Interviewer: The binder covers a patch near the target's C-terminus, where a short strand runs into a loop, flanked by neighbouring strands and loops. The target is the CRISPR-associated ring nuclease Crn3/Csx3, possibly just one domain, and the binder is a nanobody.

Target sequence: MDKKFVWYRIGADIILAPAAPLPELPEIPRGALVIIEGRAPVWRYGMAFHRLHGLASAVAVYDPRLGAVVVASHTAEYCEGDILDVAPPEDDAK

Starting nanobody: QVQLQESGGGLVQAGGSLRLSCAASGRTSSLSRMGWFRQAPGKEREFVATIGLTLGLTYYTDSVKGRFTISRDNAKNTVYLQMNSLKPDDTAVYYCAAAESPIVGRLGPEYYDYWGQGTQVTVSS

How do they meet?

Designer: Every structure here is computed, and every effect on binding comes from calculation rather than experiment. Numbering is sequential along each chain, with no antibody scheme. The binder's CDR3 lies along target Asp82 to Val86, with backbone hydrogen bonds to Ile83 and Asp85. CDR2 gathers around Asp85, and CDR1 reaches Lys3. Each round is compared with the parent, the best design so far.

Interviewer: The first round combines L31I and S32G in CDR1 with V104I in CDR3. Leu31 has no steady contact, Ser32 hydrogen-bonds to target Lys3, and Val104 packs against target Ile83, pairing backbones with it. Does this improve complementarity?

Designer: Yes, predicted binding improves, and this becomes the parent. Ile31 and Gly32 make no steady contact, while Ile104 keeps valine's interactions. In CDR2, Gly56 and Leu57 gain backbone hydrogen bonds to target Asp85, and Leu57 packs against it. That closer fit may explain the gain, but no single substitution can take the credit.

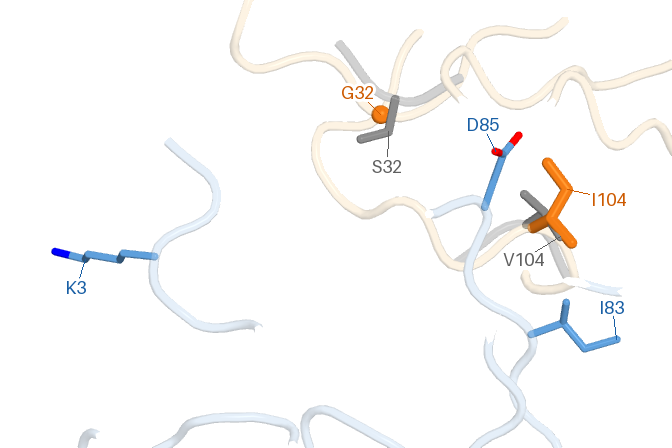
V104I and S32G near target Lys3, Ile83 and Asp85, with old side chains gray, new ones orange and target residues blue. Throughout, dashed lines are the polar contacts of just the one model drawn; the text counts only contacts that most of the models share.

Interviewer: Pro102 in CDR3 rests on target Phe5, Leu84, Asp85 and Val86, with a backbone hydrogen bond to Asp85. Does P102Q show enhanced affinity over the parent?

Designer: No, predicted affinity is diminished. Glutamine keeps the bond and touches Phe5 and Val86, but stops packing on Leu84 and Asp85. A flexible, polar chain probably suits this hydrophobic patch less than proline's compact ring.

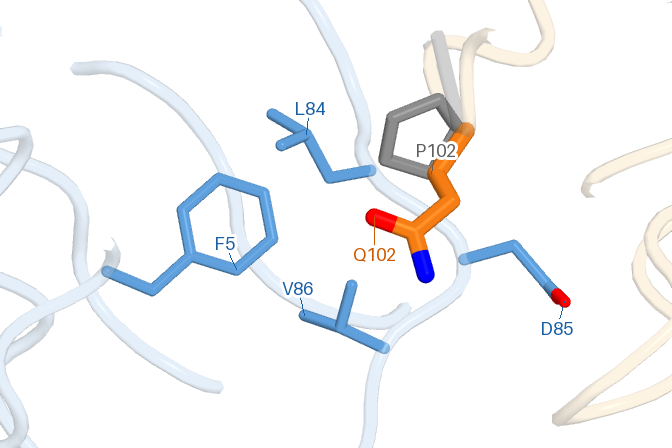
P102Q beside target Phe5, Leu84, Asp85 and Val86.

Interviewer: Take L55Q, L57V and I103V. In CDR2, Leu55 packs on target Asp85, Val86 and Ala87, Leu57 packs on Leu66 and Asp85, and both backbones bond to Asp85. In CDR3, Ile103 touches Tyr78, Asp82 and Leu84. Favourable or unfavourable?

Designer: Strongly unfavourable in the prediction, which finds no reliable placement for the binder. Trimming hydrophobic side chains and adding polarity may weaken both loops' hold, though the effects cannot be separated.

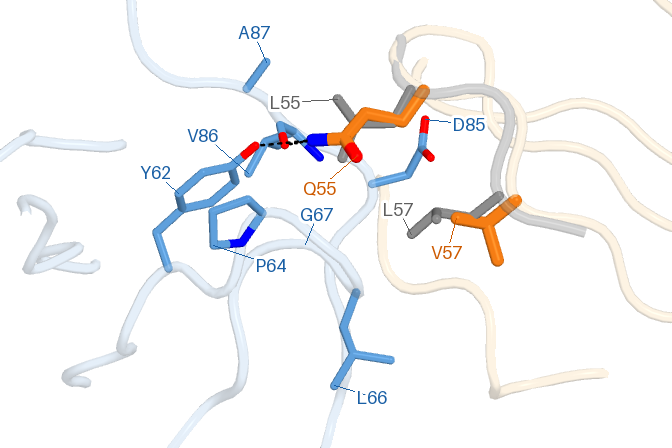
L55Q and L57V near target Leu66, Asp85, Val86 and Ala87.

Interviewer: The binder's Ile104 packs against target Ile83 and shares backbone hydrogen bonding with it. What would you expect I104Y to do to binding?

Designer: Probably weaken it greatly. Tyrosine keeps both interactions, so the contacts do not explain the drop. A branched aliphatic residue may fit this strand-like pairing better than a large ring.

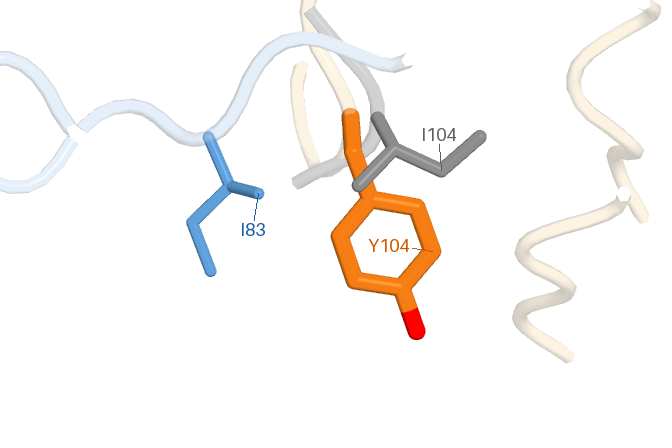
I104Y next to target Ile83.

Interviewer: Does L55F improve the fit? The binder's leucine covers target Asp85, Val86 and Ala87, bonding to Asp85 through its backbone.

Designer: No, modelled binding worsens. Phenylalanine keeps those contacts and also reaches target Tyr62 and Gly67, and binder Thr54 gains a hydrogen bond to the Asp85 backbone. However, binder Gly56 and Leu57 lose their backbone bonds to Asp85. The ring seems to buy extra packing by disturbing the loop.

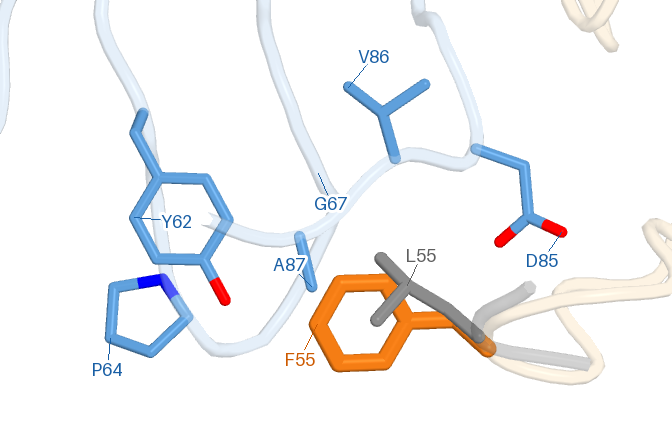
L55F among target Tyr62, Gly67, Asp85, Val86 and Ala87.

Interviewer: Now T54I, L57F and I104L. Thr54 packs on target Asp85 and Val86, Leu57 on Leu66 and Asp85, and both have backbone bonds to Asp85. Ile104 lies against Ile83. Is affinity enhanced?

Designer: No, it is predicted to fall sharply. Ile54 adds contact with target Ala87, but Phe57 leaves Asp85 to lie on Arg65 and Leu66, and binder Gly56 loses its Asp85 bond too. Leu104 keeps its backbone pairing but packs on Asp85 instead of Ile83. Either the loosened CDR2 or the shifted CDR3 packing could be responsible.

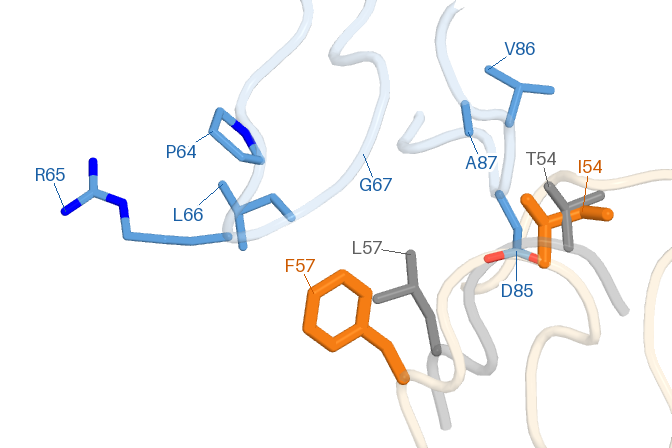
T54I and L57F near target Arg65, Leu66, Asp85, Val86 and Ala87.

Interviewer: Consider G52Y, L55G and R106E. Gly52 in CDR2 only grazes target Asp85, Leu55 covers Asp85 through Ala87, and Arg106 in CDR3 forms a salt bridge with Asp82. Are these favourable?

Designer: They are computed to be highly unfavourable, with no dependable model of the complex. Glutamate could repel Asp82, glycine removes leucine's packing, and tyrosine may crowd CDR2. Any of these might contribute.

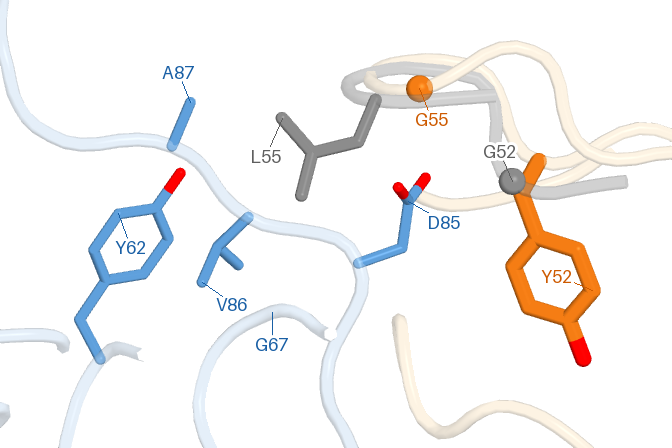
L55G and G52Y near target Asp85, Val86 and Ala87.

Interviewer: What would you expect from P102H? The binder's proline sits against target Phe5 and Leu84 through Val86, pairing backbones with Asp85.

Designer: Probably weaker binding. Histidine retains the pairing and the packing on Phe5, Leu84 and Val86, and both it and binder Thr54 gain hydrogen bonds to the Asp85 backbone. Those contacts hardly explain a loss. Proline's advantage may lie in restraining the shape of CDR3.

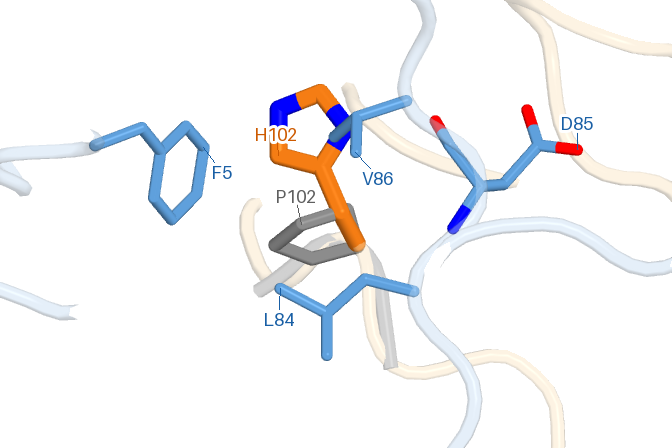
P102H beside target Phe5, Leu84, Asp85 and Val86.

Interviewer: Gly105 in CDR3 only brushes target Ile83. Does G105T improve complementarity?

Designer: Yes, computed binding improves, and the substitution joins the parent. Threonine packs on Ile83 and hydrogen-bonds to its backbone. A small side chain with both a methyl and a hydroxyl appears well matched to a strand offering hydrophobic surface beside polar backbone groups.

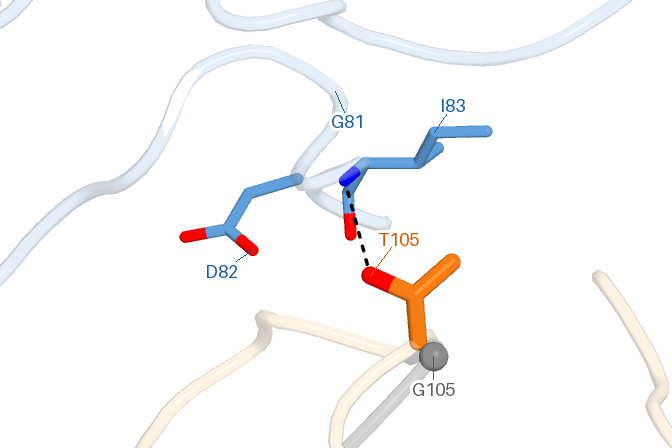
G105T alongside target Gly81, Asp82 and Ile83.

Interviewer: In this parent, Pro102 packs on target Phe5, Leu84 and Val86 and keeps its backbone bond to Asp85. Does P102L raise affinity?

Designer: No, predicted affinity drops. Leucine holds the bond, Phe5 and Val86, but loses Leu84. With glutamine and histidine also falling short, proline's shape and rigidity seem to matter beyond hydrophobicity alone.

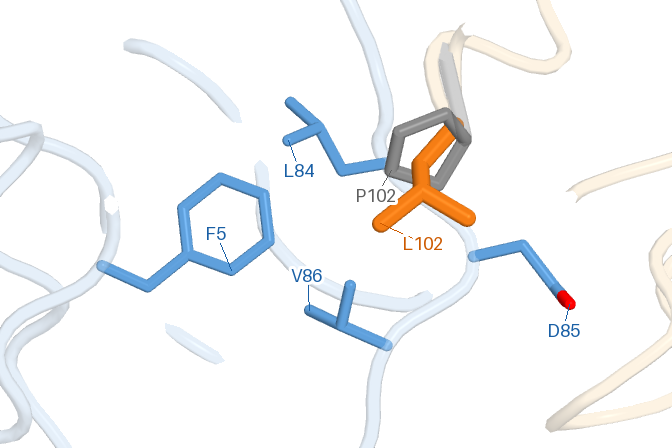
P102L beside target Phe5, Leu84, Asp85 and Val86.

Interviewer: The binder's Arg106 makes a salt bridge with target Asp82 and a hydrogen bond to the backbone of Glu77. Is R106G favourable or unfavourable?

Designer: Very unfavourable, the model predicts. Glycine has no lasting contact with the target. Arginine's long, positive side chain probably anchors this end of CDR3 to the acidic patch, and glycine may also loosen the loop.

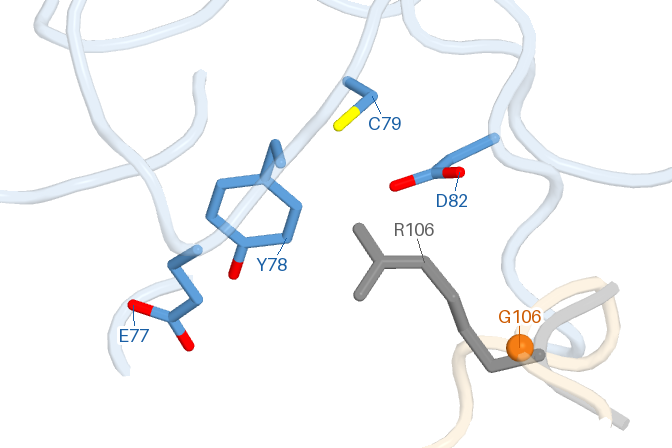
R106G near target Glu77, Tyr78, Cys79 and Asp82.

Interviewer: What should T54Y, P102M and T105L do together? Thr54 contacts target Asp85 and Val86, Pro102 lies on Phe5, Leu84 and Val86, and Thr105 packs on Ile83 and bonds to its backbone.

Designer: Probably weaken binding severely, and no convincing arrangement emerges. All three side chains grow at close contacts, and proline's ring and the threonine hydroxyls disappear. Crowding is plausible, but I cannot say where.

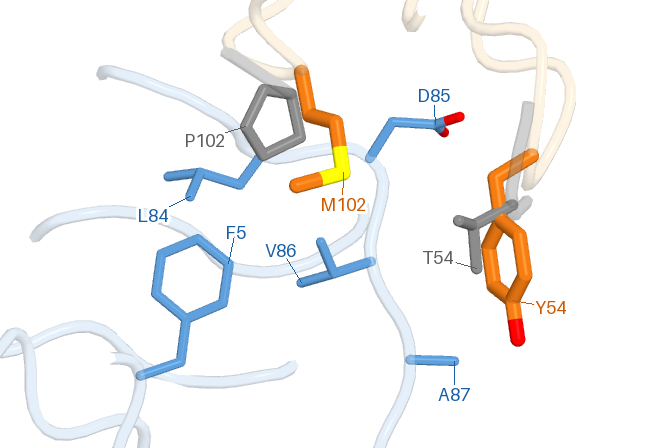
P102M and T54Y near target Phe5, Leu84, Asp85, Val86 and Ala87.

Interviewer: Next come G52R, L55Y and R106N. Gly52 skims target Asp85, Leu55 bonds to Asp85 and packs on it and Val86, and Arg106 holds Asp82 and Glu77. Does the fit improve?

Designer: No, predicted binding is far worse, and the binder's position is uncertain. Asparagine lacks arginine's charge and reach, while the added bulk may distort CDR2. This echoes R106G and L55F without isolating a cause.

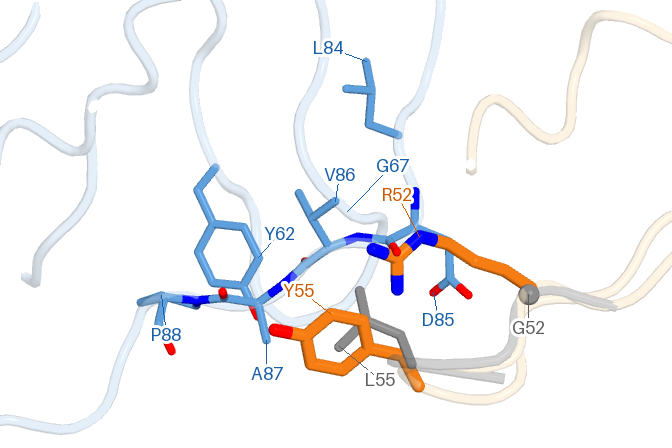
L55Y and G52R, overlaid on the parent's pose, near target Tyr62, Asp85 and Val86.

Interviewer: Does combining G52S, L53E and P102S enhance affinity? Gly52 scarcely meets target Asp85, Leu53 in CDR2 bonds to it through the backbone, and Pro102 pairs with it while packing on Phe5, Leu84 and Val86.

Designer: No, modelled affinity is much diminished. Ser52 gains packing and a hydrogen bond with Asp85, and Glu53 and Ser102 keep their backbone bonds. But the proline's packing vanishes, binder Thr54 loses contact with Val86, Leu57 with Asp85, and Ile103 with Leu84. The new bond apparently cannot offset that, and glutamate near an aspartate may add repulsion.

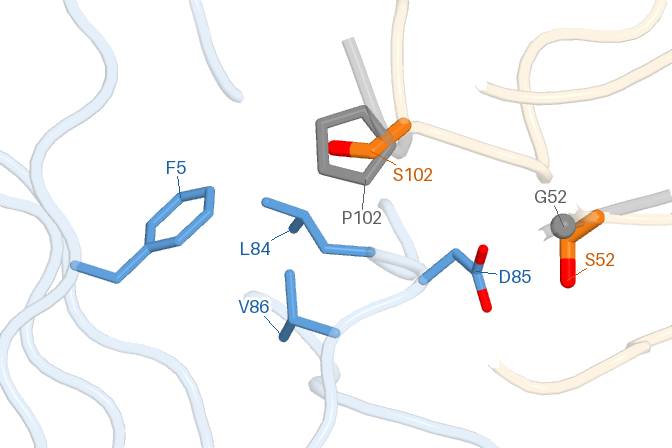
P102S and G52S near target Phe5, Leu84, Asp85 and Val86.

Interviewer: Ser30 in CDR1 makes no steady contact with the target. Is S30D favourable or unfavourable?

Designer: Neither; it looks neutral in the prediction, so the parent stays. Aspartate makes no steady contact either, and is probably too distant for its charge to matter.

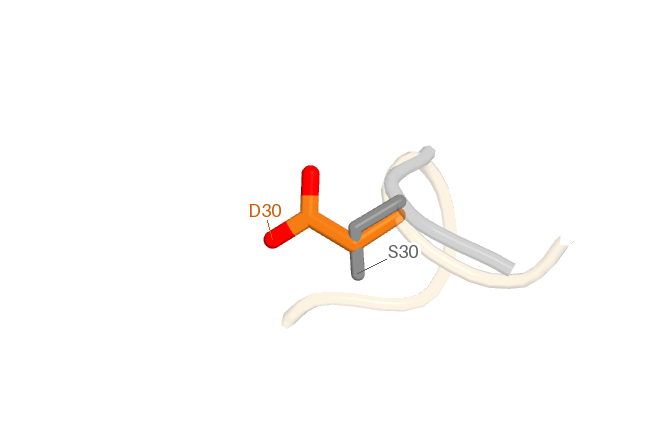
S30D, with no target residue close enough to be drawn.

Interviewer: What would you expect of G52R, T54R and L55K? Gly52 lightly touches target Asp85, while Thr54 and Leu55 make backbone bonds to it and pack on it and Val86.

Designer: Probably much weaker binding, and the complex cannot be modelled with confidence. Positive charges might seem to suit an aspartate, but the parent holds this one largely through CDR2's backbone. Long, charged chains may disrupt that arrangement and cover Val86 poorly.

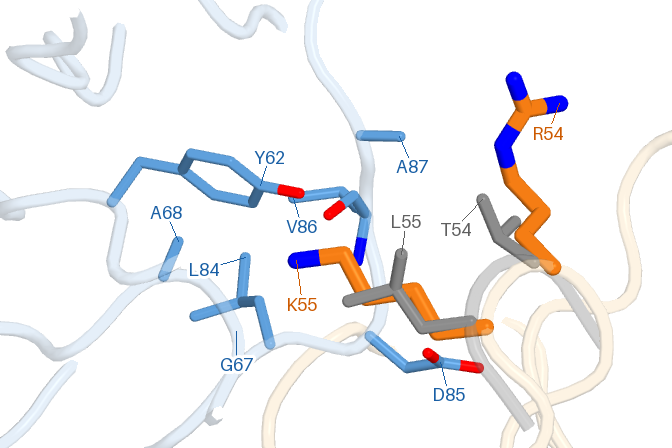
L55K and T54R, overlaid on the parent's pose, near target Asp85, Val86 and Ala87.

Interviewer: The binder's Ile103 nestles against target Tyr78, Asp82 and Leu84. Does I103Y improve complementarity?

Designer: No, computed binding worsens greatly. Tyrosine still packs on Tyr78 and Leu84 but loses Asp82, while binder Pro102 picks up packing on Asp85. Such modest shifts only partly explain the drop; the site may be too confined for an aromatic ring.

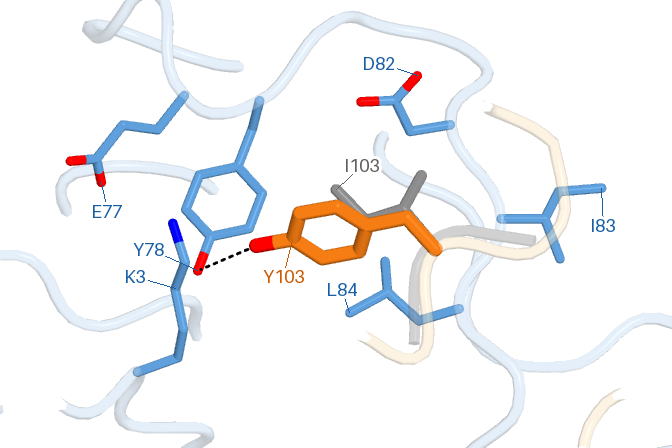
I103Y among target Tyr78, Asp82, Ile83 and Leu84.

Interviewer: Take G52R, P102A and T105L. Gly52 grazes target Asp85, Pro102 covers Phe5, Leu84 and Val86, and Thr105 packs on and bonds to Ile83. Is affinity enhanced over the parent?

Designer: No, it is predicted to be far lower, without a trustworthy binding geometry. Alanine gives up the ring, leucine gives up the hydroxyl, and arginine may not fit where glycine sat. Their separate costs are unknown.

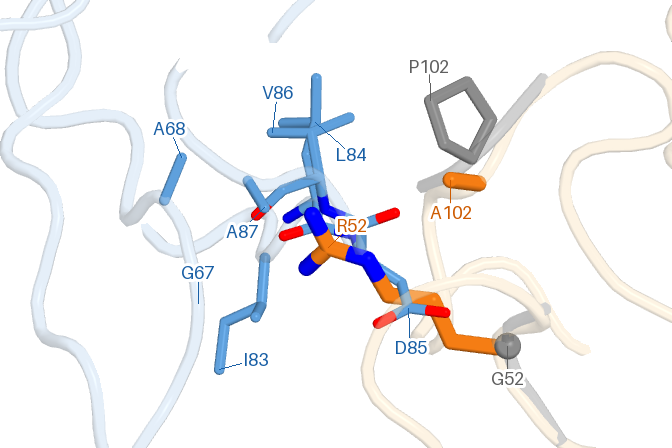
P102A and G52R, overlaid on the parent's pose, near target Ile83, Leu84, Asp85 and Val86.

Interviewer: Which design comes out best?

Designer: The one carrying L31I, S32G, V104I and G105T. Its predicted binding is far better than the starting design's, although confidence in the interface is only moderate.

Final nanobody: QVQLQESGGGLVQAGGSLRLSCAASGRTSSIGRMGWFRQAPGKEREFVATIGLTLGLTYYTDSVKGRFTISRDNAKNTVYLQMNSLKPDDTAVYYCAAAESPIITRLGPEYYDYWGQGTQVTVSS

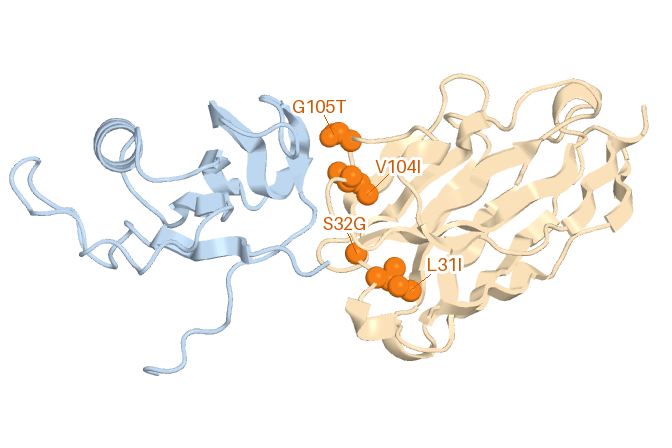
The whole final complex, with the target pale blue, the binder pale orange and side chains that differ from the start as orange spheres.

Interviewer: So what does this target want from a binder?

Designer: The predictions favour a CDR3 that pairs backbones with target Ile83 and Asp85 and lays compact side chains along them. That means proline at 102 against Phe5, Leu84 and Val86, isoleucine at 103 by Tyr78 and Leu84, and a branched aliphatic residue such as isoleucine at 104 on Ile83. Threonine at 105 adds packing and a hydrogen bond to Ile83, and arginine at 106 reaches Asp82 and the Glu77 backbone.

They also favour a CDR2 whose backbone cups target Asp85, with Thr54 and Leu55 covering Val86 and Leu57 on Leu66. CDR1 needs no steady contact, and position 30 tolerates aspartate.

They disfavour replacing Pro102, stripping away Arg106, and putting aromatic rings at 55, 103 or 104. Bulky or charged residues at 52 and 54 look risky too, though those appear only in combinations. On this surface, extra contacts seem to pay only when the existing packing and backbone bonds survive.